Side-chain swaps in a minibinder for a hydrogenase maturation protease

The target is a hydrogenase maturation protease from Amycolatopsis alkalitolerans.

Target sequence: MLSVKRWGRSPMSGTVVLGLGNVICSDGGLGVHAISRLHQHYQFPADVELVEGGTAGLRLLPRLADADRAVLIDAVDVGAAPGTLVRLEGDDLDCYVRGVSARATGLADLLHAARQGGKSPSRLVLHGAQPAETGLGTRLSGPVAAALGMLAGRVAADLMPAPERA

Starting binder: MKRRTYKINFPITKEEFEEIAKLMKDRLEAYSKQRTRKHPDEVVRIKFSPSYDEKKKEGKIDVVVEEEKIN

Co-folded model of the target and the binder:
């Protein structure tokens, strides 16, 4: 079931999965495609919300503010071979976001706004794949499309119950 | 008392399925260990049921997690 809208969810106990990117930019739409795959093949407890965030930018801030855990899905350019899966958390995620901030992106603005407002999840993870193609197009490249199943599975593993932070 | 259910059924290679299943299992074990240590008044029950269909190239994982107070 696609859980695009979720009203009345407790802000202290929920998990949000945000699929980011632009579906008309080839691999740049990976996050949206991943949400579709998660919705199609997975059933999660009611406190997990799947959100097709697309290019909504700062409009996603309330969903981050309401969540205890957040999983972001986007194309992640780390100079690896196309289709390479990437998982960034903590300092590694902060380092990546600083790098993309120099090139202007909606992800950096969203995360900075969440931190500045004191409305940040206690656990934040970025999942993605190295893009091969980000030009105009509605389809994932071969390598990224081949990685989509494993990407969704790795996201789902992060949606299992998590140890409490120390 | 508290029960969470996860059901997964997806097309995937056997090797990728085994990696995903191991990741989920390791996460659940870490959760169970910590929960038991920090909440000794609870019992944590986990059912983890992975299976792979070689003919269809499909993986299935069923997970049930329950936490119950001991009285």
């Amino acid at each position: 079931m696609l859980s695009v809208k979720r009203w009345g969810r407790s802000p202290m106990s929920g998990t949000v999965v945000l699929g980011l990117g632009n579906v008309i930019c080839s691999d740049g739409g990976l996050g949206v495609h991943a949400i579709s795959r998660l919705h199609q093949h997975y059933q999660f407890p009611a406190d997990v919300e799947l959100v097709e965030g697309g290019t909504a930018g700062l409009r996603l801030l309330p969903r981050l503010a309401d969540a205890d855990r957040a999983v972001l899905i986007d194309a992640v350019d780390v100079g690896a071979a196309p289709g390479t899966l990437v998982r960034l958390e903590g300092d590694d995620l902060d380092c990546y976001v600083r790098g993309v901030s120099a090139r202007a992106t909606g992800l950096a603005d969203l995360l900075h706004a969440a931190r500045q407002g004191g409305k940040s999840p206690s656990r934040l993870v970025l999942h993605g794949a190295q893009p091969a193609e980000t030009g105009l197009g509605t389809r994932l490249s071969g390598p990224v499309a081949a990685a989509l199943g494993m990407l969704a599975g790795r996201v789902a593993a992060d949606l299992m119950p998590a140890p409490e932070r120390a | 008392m508290k029960r969470r259910t996860y059901k997964i059924n997806f097309p995937i290679t056997k090797e990728e399925f085994e990696e995903i299943a191991k990741l989920m299992k390791d996460r659940l074990e870490a959760y169970s260990k910590q929960r038991t240590r920090k909440h000794p008044d609870e019992v944590v029950r986990i059912k983890f049921s992975p299976s792979y269909d070689e003919k269809k190239k499909e993986g299935k994982i069923d997970v049930v997690v329950e936490e119950e107070k001991i009285n």

Every structure and binding outcome here is a computed prediction, with no measured affinity behind it.

Problem: What does p.Phe10Leu, in the binder's first strand, do to the predicted strength of the complex?

Solution: It strengthens it, and this becomes the working design. Phe10 lies against target His41 and Tyr42, while Leu10 keeps only Tyr42. Binder Ile12 and Ile20 gain contacts with target Gly149 and Arg154, though nearby backbone hydrogen bonds are lost. The smaller side chain may let the binder settle more comfortably.

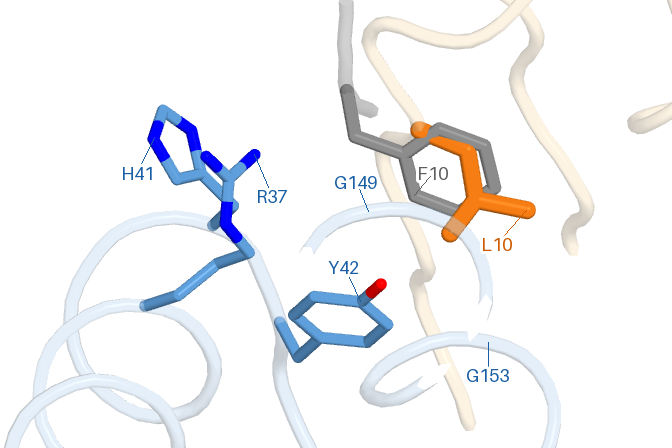
The p.Phe10Leu swap near target His41 and Tyr42, with the old side chain gray, the new one orange and target residues blue. Dashes in these pictures mark polar contacts in a single prediction; the text follows the consensus of the predictions, so the two can differ.

Problem: Can the p.Arg27Phe variant, altered in the first helix, out-bind the working design in the model?

Solution: No, it falls far short. Arg27 forms a salt bridge with target Asp158 and touches Pro161 and Ala162, despite nearby target arginines. Phe27 only grazes this area. Removing the charge clash apparently cannot compensate for a side chain that neither hydrogen-bonds nor fits snugly.

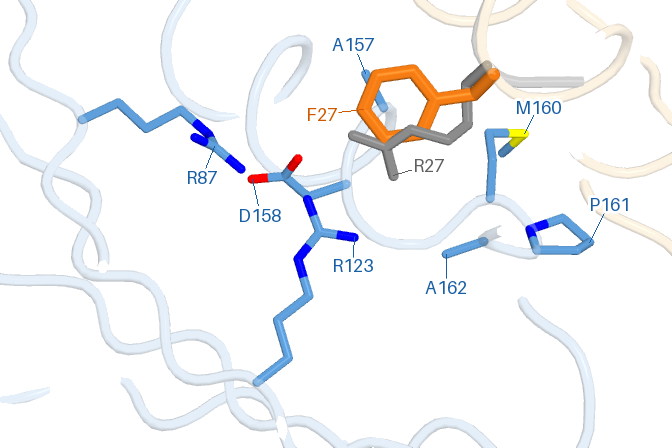
The p.Arg27Phe swap near target Asp158, Pro161 and Ala162.

Problem: If we introduce p.Arg35His in the same helix, should we expect the binder to improve?

Solution: No, expect no meaningful change, so the working design stays. Arg35 pairs with target Glu164, whereas His35 finds no lasting partner. That salt bridge seems dispensable.

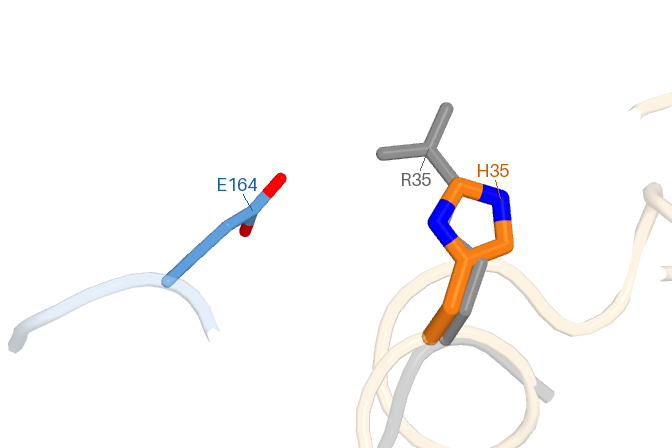
The p.Arg35His swap near target Glu164.

Problem: Is the p.Tyr6Met variant, altered in the first strand, predicted to bind the target worse?

Solution: Yes, worse. Tyr6 spans target Phe44, Pro45, Met160 and Pro161. Met6 reaches Leu159 but loses Pro161. A flexible chain probably covers this nonpolar patch less well than a flat ring.

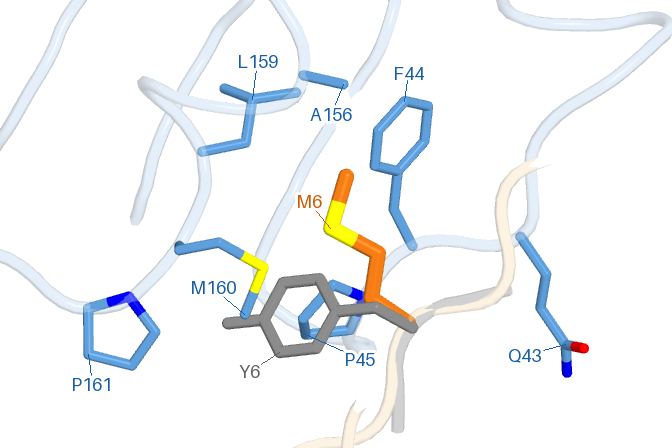
The p.Tyr6Met swap among target Phe44, Pro45, Leu159, Met160 and Pro161.

Problem: Is predicted binding gained or reduced with p.Arg27Gln in the first helix?

Solution: Gained, and the swap joins Leu10 in the working design. Arg27 bridges to target Asp158 but sits close to target Arg69, Arg87 and Arg123. Gln27 instead hydrogen-bonds to the backbone of Ala157, Asp158 and Met160. A neutral amide likely avoids repulsion while supplying polar contacts that phenylalanine cannot. Binder Leu10 and Pro11 also pick up contact with target His41.

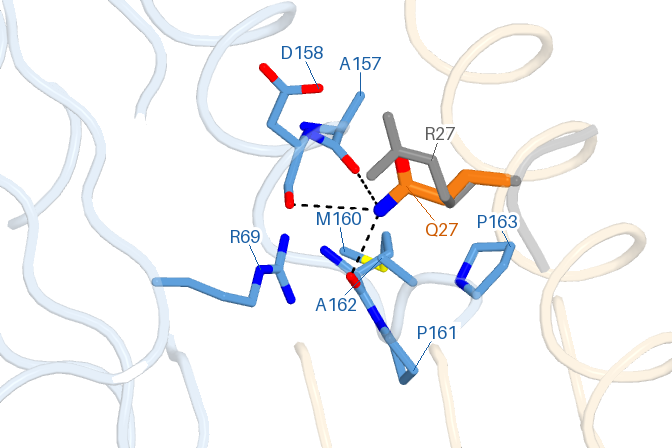
The p.Arg27Gln swap near target Arg69, Ala157, Asp158 and Met160.

Problem: If the p.Leu23Glu variant were made, altering the first helix, would its modelled grip on the target loosen?

Solution: Yes, it would loosen. Leu23 rests against target Arg154. Glu23 could in principle form a salt bridge there, but makes no stable contact. Nonpolar packing seems more useful here than an opposite charge.

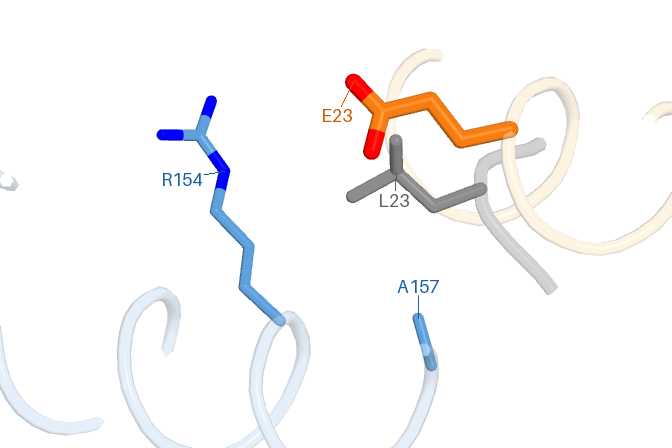
The p.Leu23Glu swap near target Arg154 and Ala157.

Problem: What does p.Glu67Ile, in the third strand, do to the predicted strength of the complex?

Solution: It weakens it. Neither side chain touches the target consistently, so direct contacts do not explain the result. Elsewhere, binder Arg4 loses target Pro161 and gains a salt bridge with Asp47, hinting at a shift in pose.

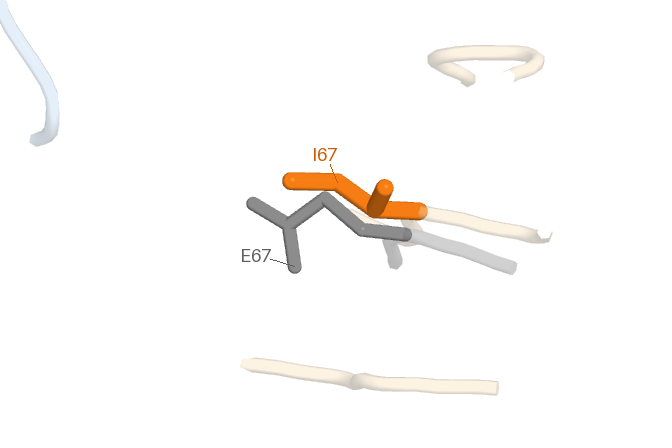
The p.Glu67Ile swap, with no target residue close enough to draw.

Problem: Can the p.Gln34Asn variant, altered in the first helix, out-bind the working design in the model?

Solution: No, it ties, and Gln34 stays. Both amides touch target Pro163 and hydrogen-bond to the backbone of Glu164. The shorter Asn34 loses packing against Glu164, but binder Arg35 and His39 gain polar contacts with it, perhaps balancing the loss.

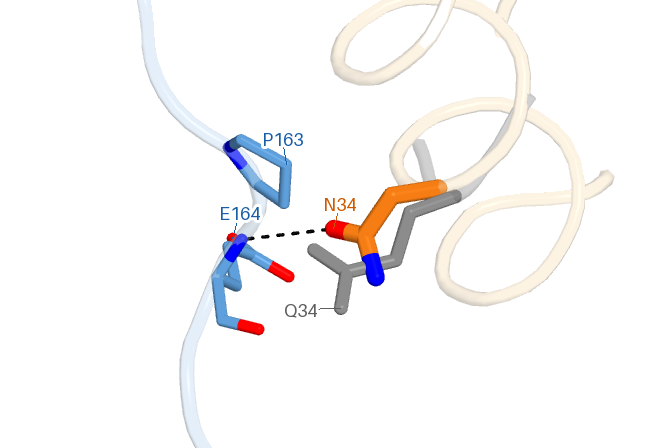
The p.Gln34Asn swap beside target Pro163 and Glu164.

Problem: If we introduce p.Leu28Trp in the first helix, should we expect the binder to improve?

Solution: No, expect a steep decline. Leu28 nestles against target Met160 and Pro161. With Trp28 the binder cannot be placed reliably, so its contacts are unknown. The large ring may simply not fit.

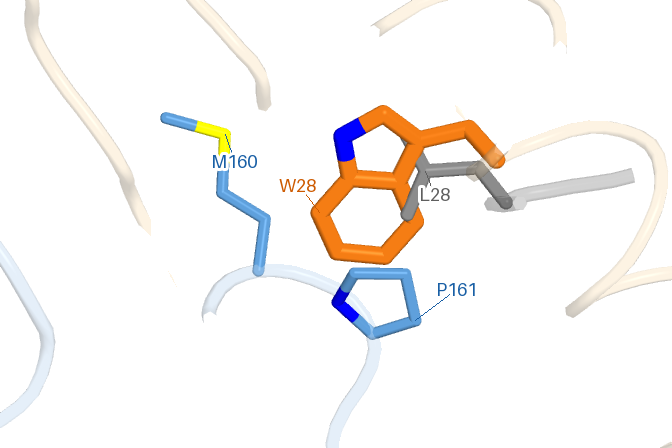
The p.Leu28Trp swap near target Met160 and Pro161.

Problem: Is the p.Leu28Lys variant predicted to bind the target worse?

Solution: Yes, far worse. Lys28 loses target Pro161 and merely brushes Met160, while binder Met24 and Gln27 also lose contacts. A charged, flexible side chain is probably a poor match for this nonpolar spot.

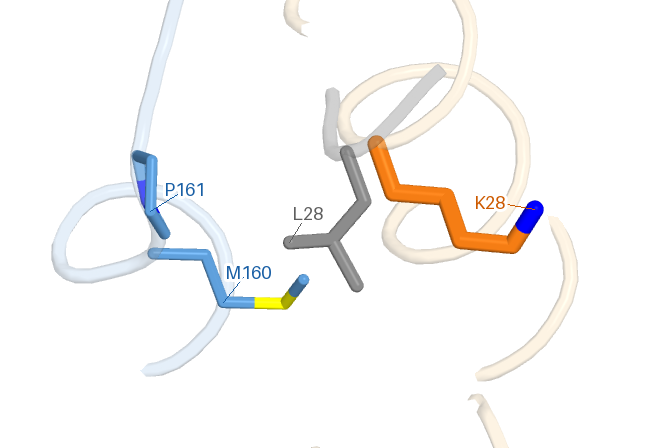
The p.Leu28Lys swap near target Met160 and Pro161.

Problem: Is predicted binding gained or reduced with p.Leu10Lys in the first strand?

Solution: Greatly reduced. Lys10 touches target His41, as Leu10 does in the working design, but brings a positive charge close to target Arg37. Repulsion is a likely cause, and binder Asn9 and Pro11 also lose contacts with His41.

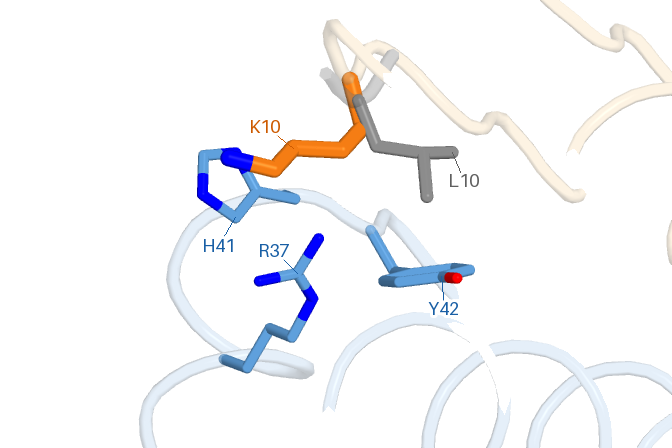
The p.Leu10Lys swap near target Arg37, His41 and Tyr42.

Problem: If the p.Tyr6Val variant were made, would its modelled grip on the target loosen?

Solution: Yes, it would loosen greatly. Val6 keeps target Phe44, Pro45 and Met160 but, like methionine, misses Pro161. It also lacks methionine's contact with Leu159, suggesting that this position needs reach as well as hydrophobicity.

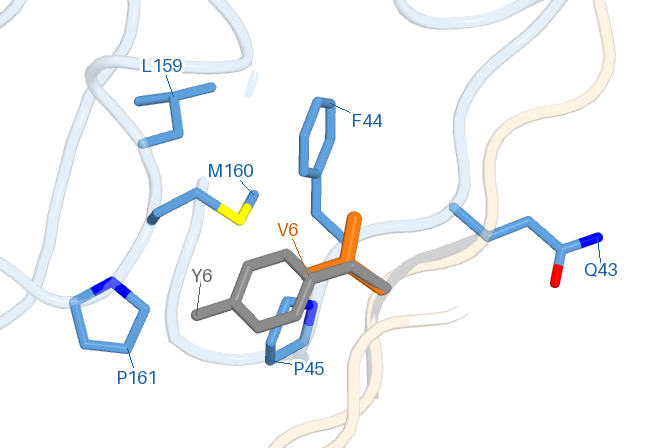
The p.Tyr6Val swap among target Phe44, Pro45, Met160 and Pro161.

Problem: What does p.Leu28Met do to the predicted strength of the complex?

Solution: It weakens it severely. Met28 retains target Met160 but loses Pro161, as does binder Arg4. Since even this nonpolar replacement fares badly, leucine's compact, branched shape appears to matter.

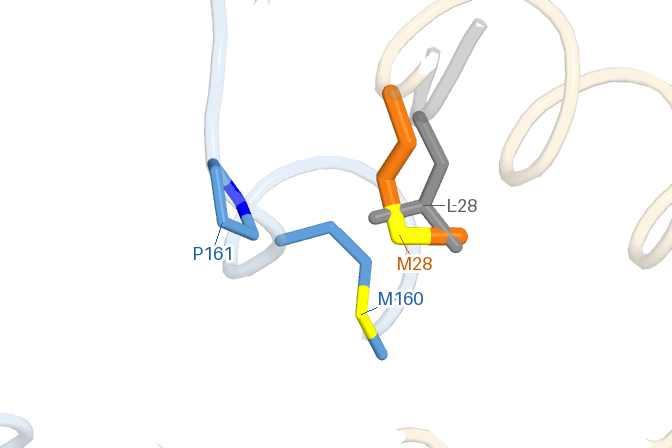
The p.Leu28Met swap near target Met160 and Pro161.

Problem: Can the p.Lys7Thr variant, altered in the first strand, out-bind the working design in the model?

Solution: No, it falls short. Both residues lie against target Gln43 and pair with it backbone to backbone, so these contacts leave the decline unexplained. Binder residues 9 to 11 rearrange around target His41, but similar shifts accompany many swaps.

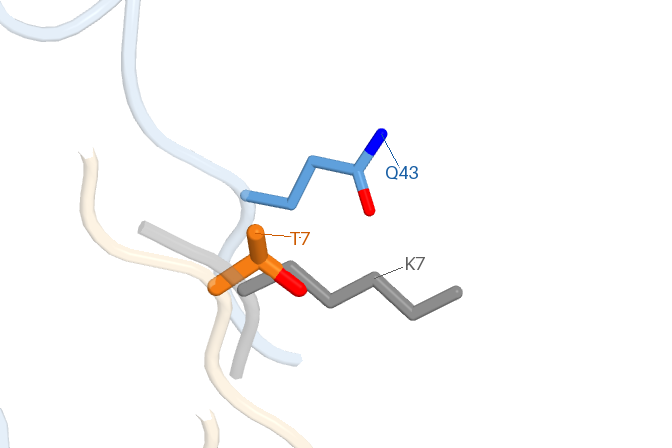
The p.Lys7Thr swap beside target Gln43.

Problem: If we introduce p.Leu23Val in the first helix, should we expect the binder to improve?

Solution: No, expect a decline. Val23 gives up leucine's contact with target Arg154 and only skims Ala157. Valine is probably too short, and it is generally less suited to helices.

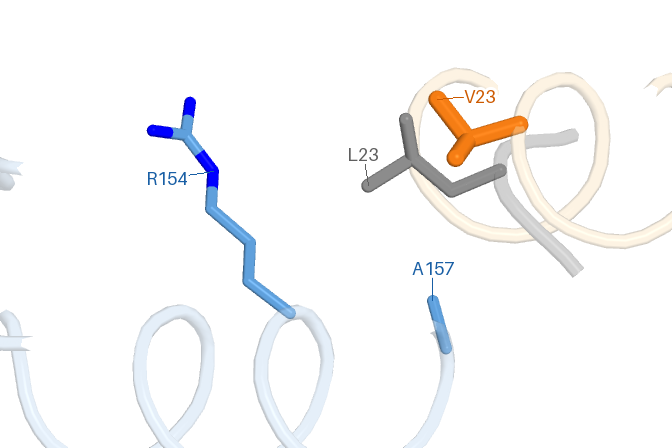
The p.Leu23Val swap near target Arg154 and Ala157.

Problem: Is the p.Leu23Arg variant predicted to bind the target worse?

Solution: Yes, far worse. Arg23 replaces leucine's packing against target Arg154 with a positive charge beside it. Glutamate and valine lose that packing too, so added repulsion may explain the larger drop.

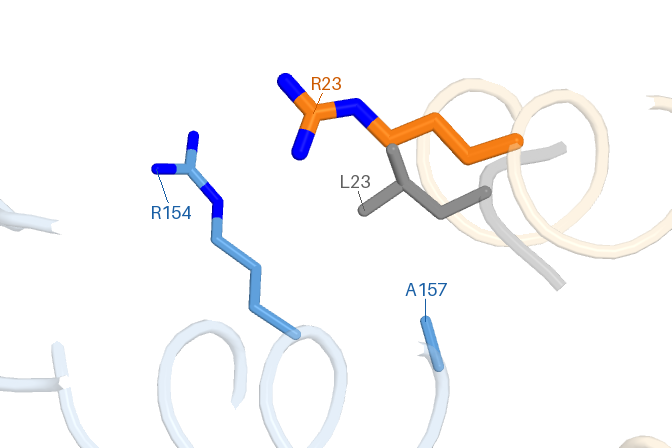
The p.Leu23Arg swap near target Arg154 and Ala157.

The best design overall carries p.Phe10Leu and p.Arg27Gln. It is predicted to bind far better than the starting binder, and its interface is modelled with confidence.

Final binder: MKRRTYKINLPITKEEFEEIAKLMKDQLEAYSKQRTRKHPDEVVRIKFSPSYDEKKKEGKIDVVVEEEKIN

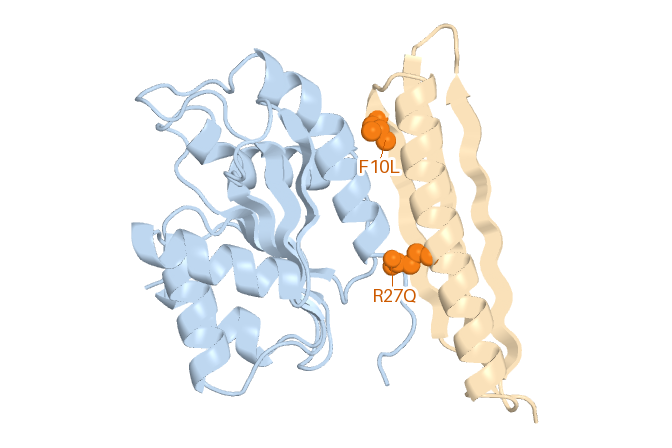
The whole final complex, with the target pale blue, the binder pale orange and the side chains that differ from the start as orange spheres.

The predictions favor a binder that pairs its first strand with the target backbone at His41 and Gln43 and lays a helix along target residues 150 to 164. Close nonpolar coverage of target Met160 and Pro161 looks central. It calls for the broad ring of tyrosine at binder position 6 and for leucine at 28, where bulkier, charged and unbranched replacements all fare much worse.

Leucine is also favored at binder position 10, beside target His41, and at 23, against target Arg154. Position 27 is best served by a neutral amide that hydrogen-bonds to the target backbone. Lys7 and Glu67 are worth keeping, though the reasons are unclear, while positions 34 and 35 tolerate the swaps tried.

The models argue against positive charge facing target arginines at binder positions 10, 23 and 27, against phenylalanine at 27, and against shrinking the side chains at 6 or 23. They also give little reason to chase salt bridges: those to target Asp158 and Glu164 can be given up, and a glutamate beside Arg154 does not replace good packing.